The target, a bacterial DUF4160 domain-containing protein, had the sequence: MPTLLNFDGFKFFFYANDHPPAHVHVLKGDGWAKIDLECLKVVGSSLKPAELKKAVDTVALHQEEFMEKWHEWFSR

The starting binder, a nanobody, had the sequence: QVQLVESGGGVVQAGGSLRLSCAASGSGVRILSMAWYRQAPGNVRRLVAAINVLDGSINYEDSVRGRFTISRDNAENTVSLQMNSLKPEDTAIYYCNVDFFNFITGEPAQSWGQGTQVTVSS

Predicted starting complex, target first:
């Protein structure tokens, strides 16, 4: 499973068995989020509002990089 | 960290059914996704079905949609694949796969089962 970023206790990564459309999984403590990479829509989450905002803002900052890694990983 | 034990494979006639089962065990982990892959002779291992443990979403390869059903028993950390209307082209070794978070290493990881043979005769 490719880890994309570790930041402020957040871990951003892909599942090895994931499927389109492109998205990133986020873990922070017991909390989780699933964020669409193209439109930055939150697909699902258990994170508190402040944590979720930080996760979405972080994904937005790295959007192009994460999309490139998605295509590299899942075109293999 | 996570041990996987598959069962339920075998030989069946076309049109028949089989149920595969995979029990996951291990401590210090959080299971994130459970899946079945298959590998036919001379081919690469390909995803058949997956279930996201956290949100319950399910994905199927197009060729098995409507015939195969993936399910999970939360209490037992067991994933099953009900395979109906089996065809000779479903013949393959079926592998259980788990994506998990390892609390000891602080990293996501995956584990594979040893595989179970499914043979569909015409």

The site combined target strands bearing K11, F13, L27, W32 and K34 with loops bearing M1, T3, Y15, A16, N17, H19 and D30. The binder's CDR1 lay against F13, Y15 and N17, its CDR2 against H19, W32 and K34, and its CDR3 across M1, K11, L27 and the Y15 loop. Numbering is sequential along each chain. Structures and binding changes alike were computed, not measured. Each mutant was built on and compared with the working design, the best sequence so far.

The substitution L54F in CDR2 was predicted to weaken binding. Leucine had rested against the target's W32, whereas the mutant could not be placed reliably. Aromatic rings often pair well, but there may have been too little room for one here.

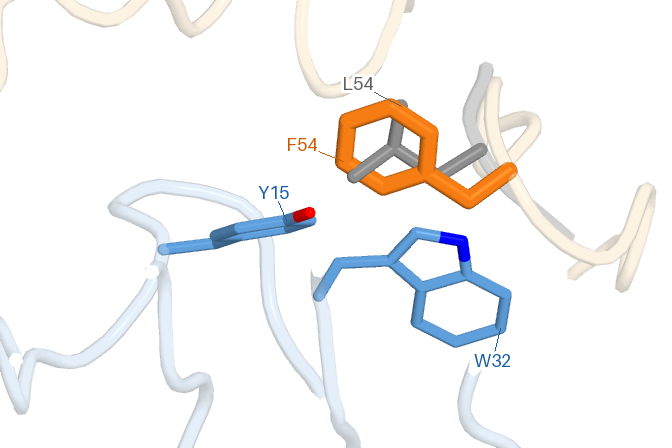
L54F beside the target's Y15 and W32, with the old side chain gray, the new one orange and target residues blue. The close-ups each come from a single predicted structure, whose polar contacts are dashed; some don't hold up in repeat predictions, and the text doesn't count them.

N59P, also in CDR2, was predicted to be damaging. Asparagine had lain against the target's H19, and the mutant's position was uncertain. Proline restricts the backbone and lacks an amide hydrogen, so it may have distorted this stretch.

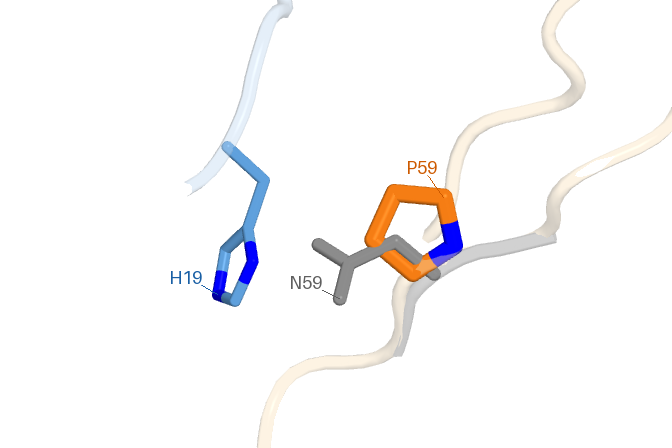
N59P, overlaid on the earlier pose, beside the target's H19.

Weaker binding was predicted for D55Y. This CDR2 aspartate had leaned on the target's W32 and formed a salt bridge with K34. No dependable arrangement emerged for tyrosine, which as a neutral residue could not have preserved the charge pair.

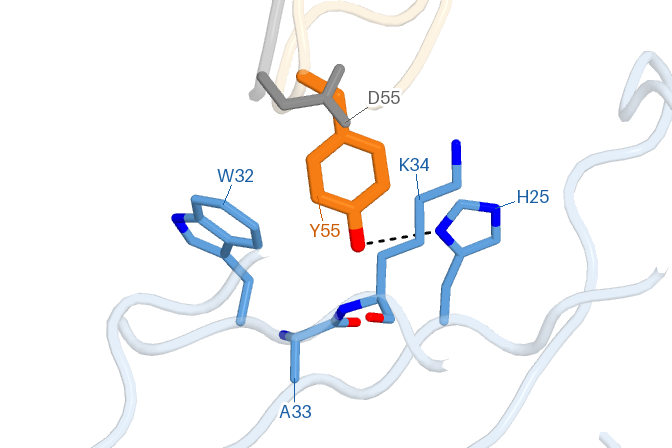
D55Y near the target's H25, W32 and K34.

Q110E in CDR3 was predicted to be damaging. Glutamine had only grazed the target's A16, and the mutant's interface was poorly defined, so the contacts did not explain the loss.

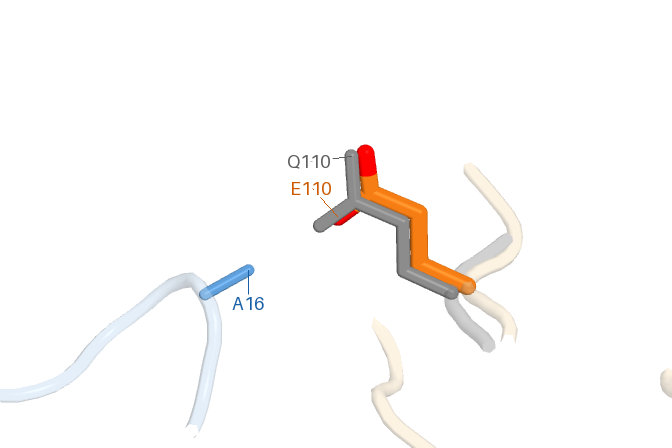
Q110E, overlaid on the earlier pose, beside the target's A16.

A35S in CDR1 was expected to weaken binding. The alanine methyl had sat against the target's N17. Serine may have brought a hydroxyl into a sheltered spot without a partner, although the model was too uncertain to show this.

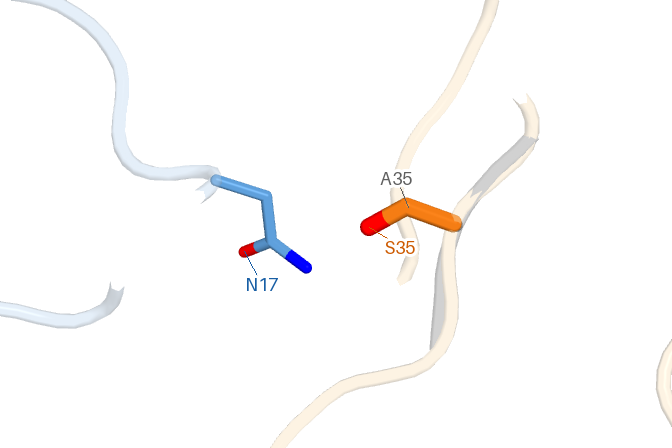
A35S, overlaid on the earlier pose, beside the target's N17.

Together, S33Q and N52W were predicted to be damaging. S33 in CDR1 had touched the target's Y15 and hydrogen-bonded to N17, while N52 in CDR2 had brushed Y15, H25 and K34. The mutant found no clear placement. Both replacements were larger, and either could have caused crowding.

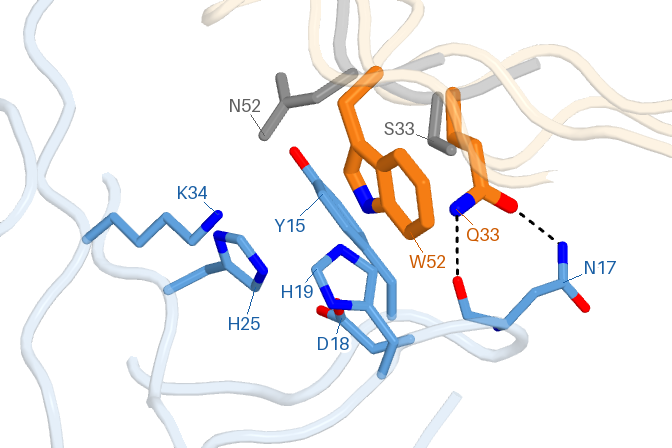
S33Q and N52W near the target's Y15, N17, H25 and K34.

D99G in CDR3 was predicted to strengthen binding, and it entered the working design. Aspartate had contacted the target's M1, Y15 and A16, with hydrogen bonds to N17 and to the backbone of A16 and N17. Glycine kept only a glancing contact with M1. The binder's S33, A35 and Y37 also lost interactions with N17, while its L47 settled against N17 and its N52 against Y15. Burying a carboxylate strips it of water, and that cost may have exceeded what its hydrogen bonds repaid.

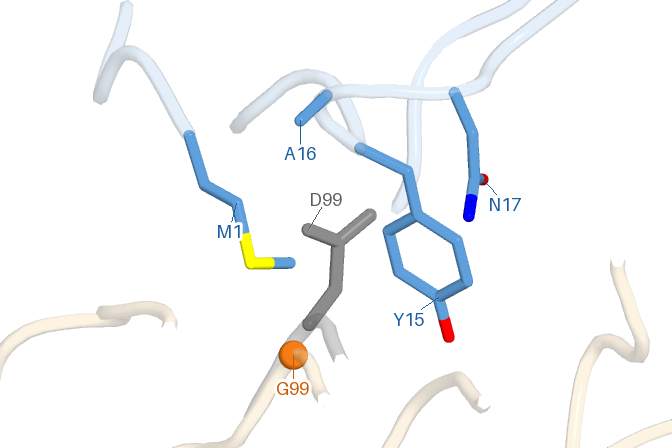
D99G beside the target's M1, Y15, A16 and N17.

F101Y was predicted to weaken binding sharply. This CDR3 phenylalanine had lain against the target's K11 and L27, and the mutant had no trustworthy fit. Leucine and the hydrocarbon stem of lysine offer a nonpolar surface, where an added hydroxyl was perhaps unwelcome.

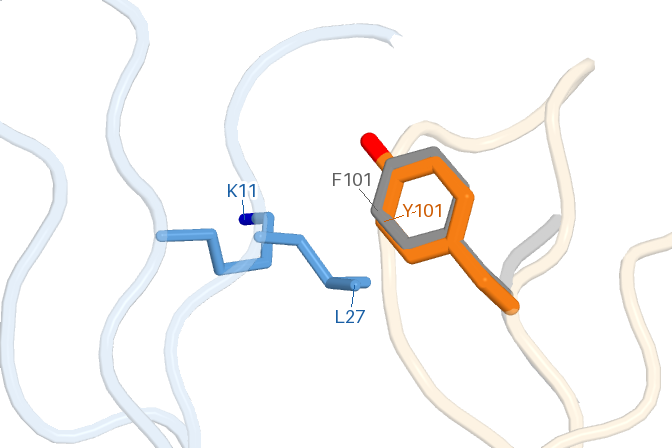
F101Y beside the target's K11 and L27.

A large loss of binding was predicted for P108Y in CDR3. Proline had nestled against the target's M1, K11 and F13. The mutant's contacts were unresolved, but tyrosine would both add bulk and release a backbone constraint that may have shaped the loop.

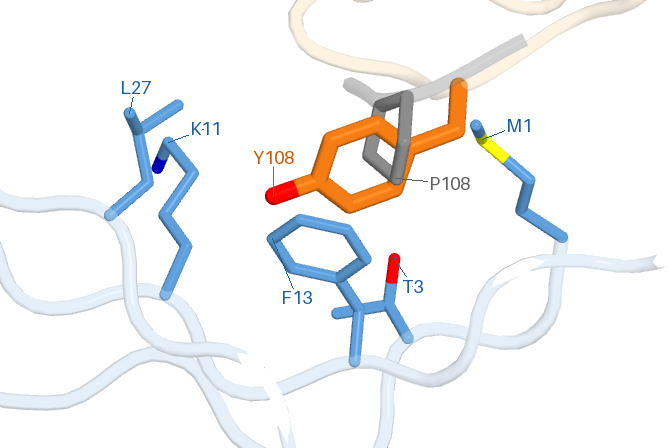
P108Y near the target's M1, K11, F13 and L27.

The pair L32R and L54M was predicted to be severely damaging. The binder's L32 had met the target's F13, Y15 and L27, its backbone hydrogen-bonding to Y15, and L54 had touched the target's W32. The mutant could not be positioned with confidence. A charge in that hydrophobic cluster was a plausible cause, though the two effects were not separated.

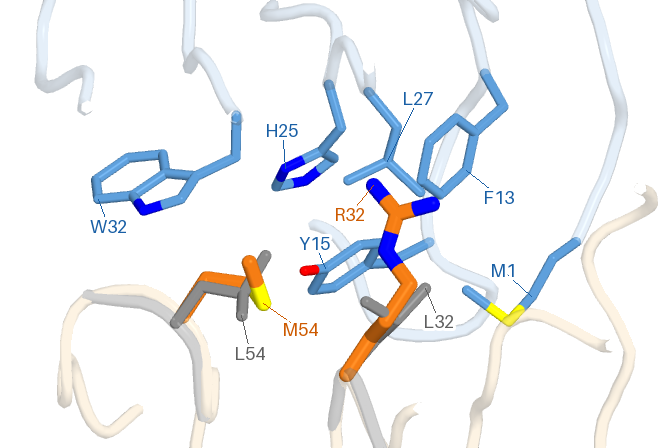
L32R and L54M, overlaid on the earlier pose, near the target's F13, Y15, L27 and W32.

N52D with E107Q was predicted to be highly advantageous, and both joined D99G in the working design. Where asparagine had simply touched the target's Y15, D52 added a hydrogen bond to it and a salt bridge with K34, the lysine already paired with the binder's D55. In CDR3, Q107 kept glutamate's hydrogen bond to the target's T3 but gave up its salt bridge with K11. The binder's G106 also lost its backbone bond to K11, and A50 its contact with N17. The new bonds at D52 offered the readiest explanation, but neither substitution was tested alone.

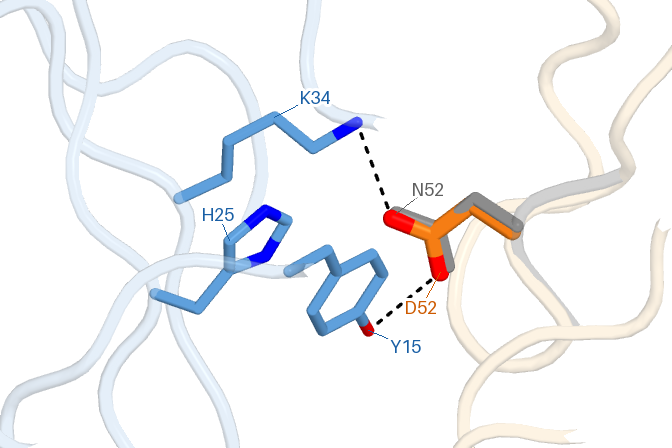
N52D beside the target's Y15, H25 and K34.

F101G was predicted to weaken binding greatly. Removing the ring abolished this position's contacts with the target's K11 and L27, and a regained contact between the binder's A50 and N17 did not compensate. Taken with the tyrosine mutant, this suggested a need for a large, wholly nonpolar side chain.

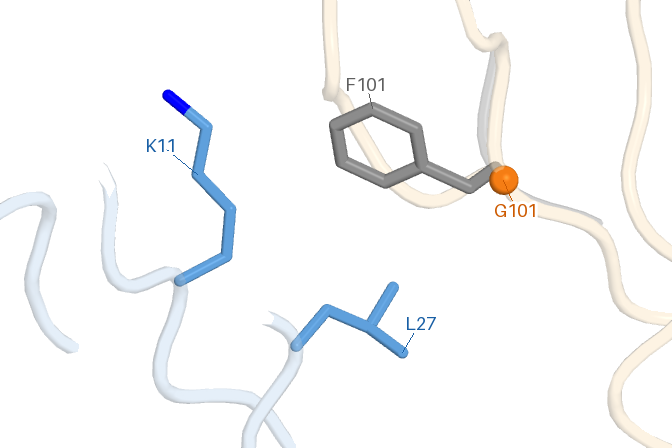
F101G beside the target's K11 and L27.

Much weaker binding was predicted when D52N was combined with F101Q. The first removed the charge that paired with the target's K34, and the second put a polar amide in place of the ring on K11 and L27. No reliable complex emerged, and either loss could have contributed.

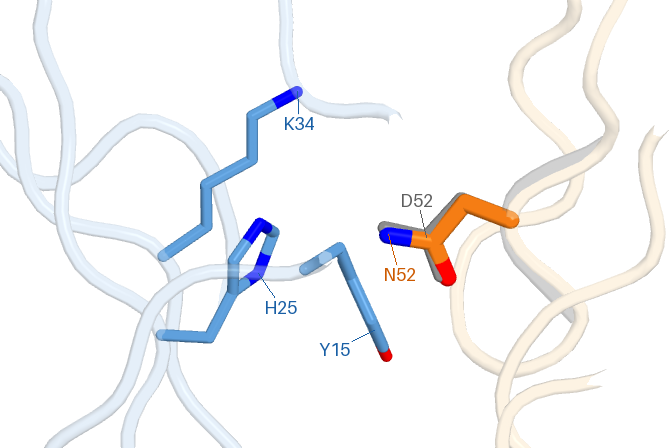
D52N beside the target's Y15, H25 and K34.

N59A with P108R was predicted to be very damaging. Asparagine had contacted the target's H19, and proline M1 and F13. The mutant's placement was unclear. A long, charged arginine seemed ill suited to proline's nonpolar neighbors, but shortening N59 may also have mattered.

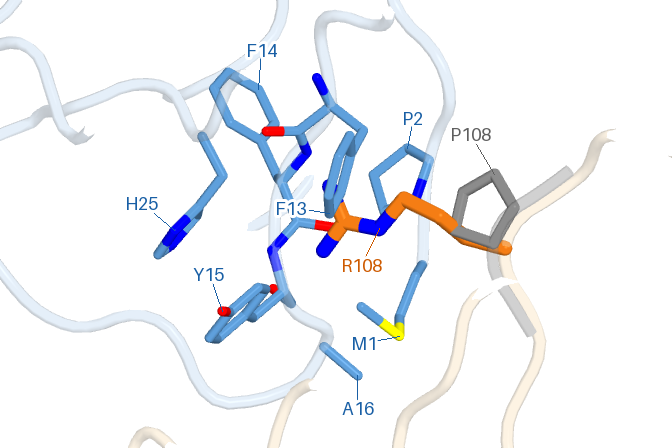
P108R, overlaid on the earlier pose, near the target's M1, F13 and Y15.

For A35L with D52Y, the prediction was a steep fall in binding. Alanine had only brushed the target's N17, whereas aspartate had bonded to both Y15 and K34. The new contacts could not be established, leaving lost charge and added bulk as possible causes.

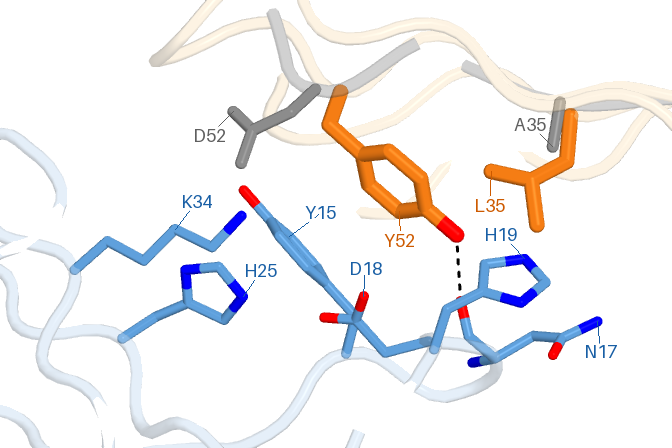
A35L and D52Y near the target's Y15, N17, H25 and K34.

R30D with P108F was predicted to be strongly damaging. The CDR1 arginine had rested on the target's D30 and hydrogen-bonded to its backbone. Its replacement made no lasting contact, possibly because like charges repel. F108 kept proline's contacts with the target's M1 and F13 and reached K11 and L27, but the binder's F101 lost its hold on L27. One ring may thus have displaced the other.

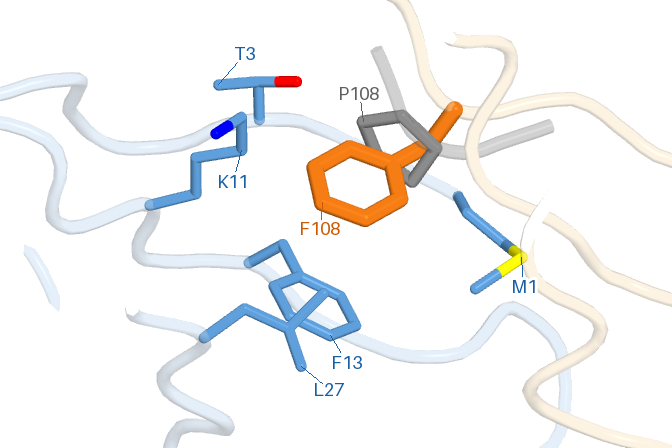
P108F near the target's M1, K11, F13 and L27.

N59S with G99A was expected to weaken binding. Serine still met the target's H19, and alanine lightly touched Y15, A16 and N17 where glycine had grazed M1. The binder's A35 and Y37 returned to N17, but L32 lost its backbone hydrogen bond to Y15. Even a methyl at position 99 may have shifted the fit, though serine's share was unknown.

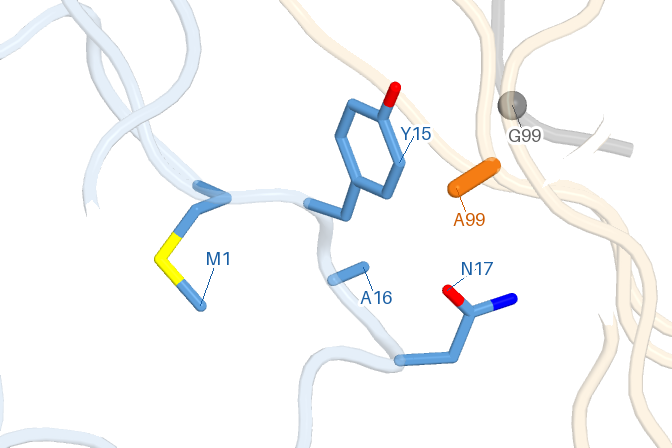
G99A beside the target's M1, Y15, A16 and N17.

D55E was predicted to be damaging. Glutamate preserved the contact with the target's W32 and the salt bridge with K34, and also lay along that lysine, while the binder's P108 gained a contact with the target's P2. However, D52 lost its own bridge to K34. The extra methylene apparently kept the two acids from sharing one lysine.

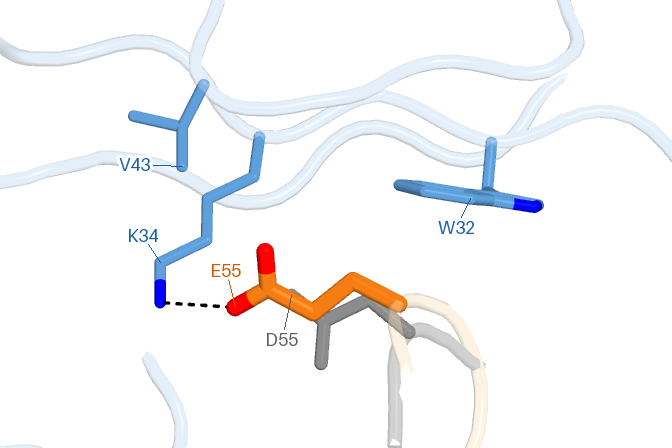
D55E beside the target's W32, K34 and V43.

The best design carried N52D, D99G and E107Q. It was predicted to bind far more strongly than the starting nanobody, with moderate confidence in its modelled interface. Its sequence was: QVQLVESGGGVVQAGGSLRLSCAASGSGVRILSMAWYRQAPGNVRRLVAAIDVLDGSINYEDSVRGRFTISRDNAENTVSLQMNSLKPEDTAIYYCNVGFFNFITGQPAQSWGQGTQVTVSS

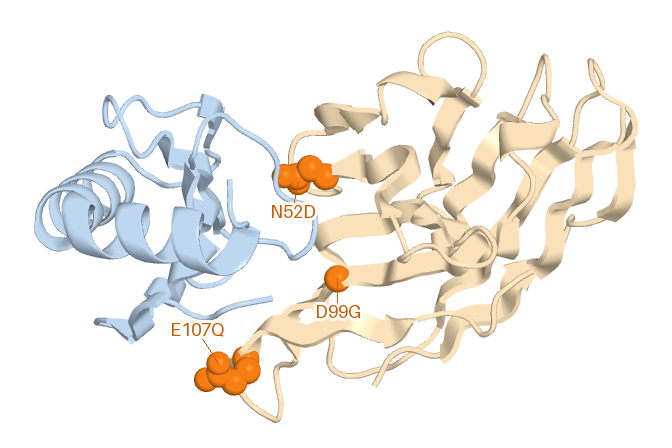
The final complex, with the target pale blue, the binder pale orange and the side chains changed by N52D, D99G and E107Q as orange spheres.

The predictions favored nonpolar side chains on the target's hydrophobic surfaces: the binder's L32 against F13, Y15 and L27, F101 against K11 and L27, P108 against M1 and F13, and L54 against W32. Beside these, they favored short aspartates at binder positions 52 and 55 sharing the target's K34, and glycine at 99. The binder's R30, S33, N59 and Q107 supplied polar partners for the target's D30, N17, H19 and T3, respectively. The predictions disfavored aromatic rings at 54, 55 and 108, a longer acid at 55, proline at 59, serine at 35, glutamate at 110 and every replacement tried for F101. Arginine at 32 or 108 and rings at 52 also fared poorly, although only in paired substitutions.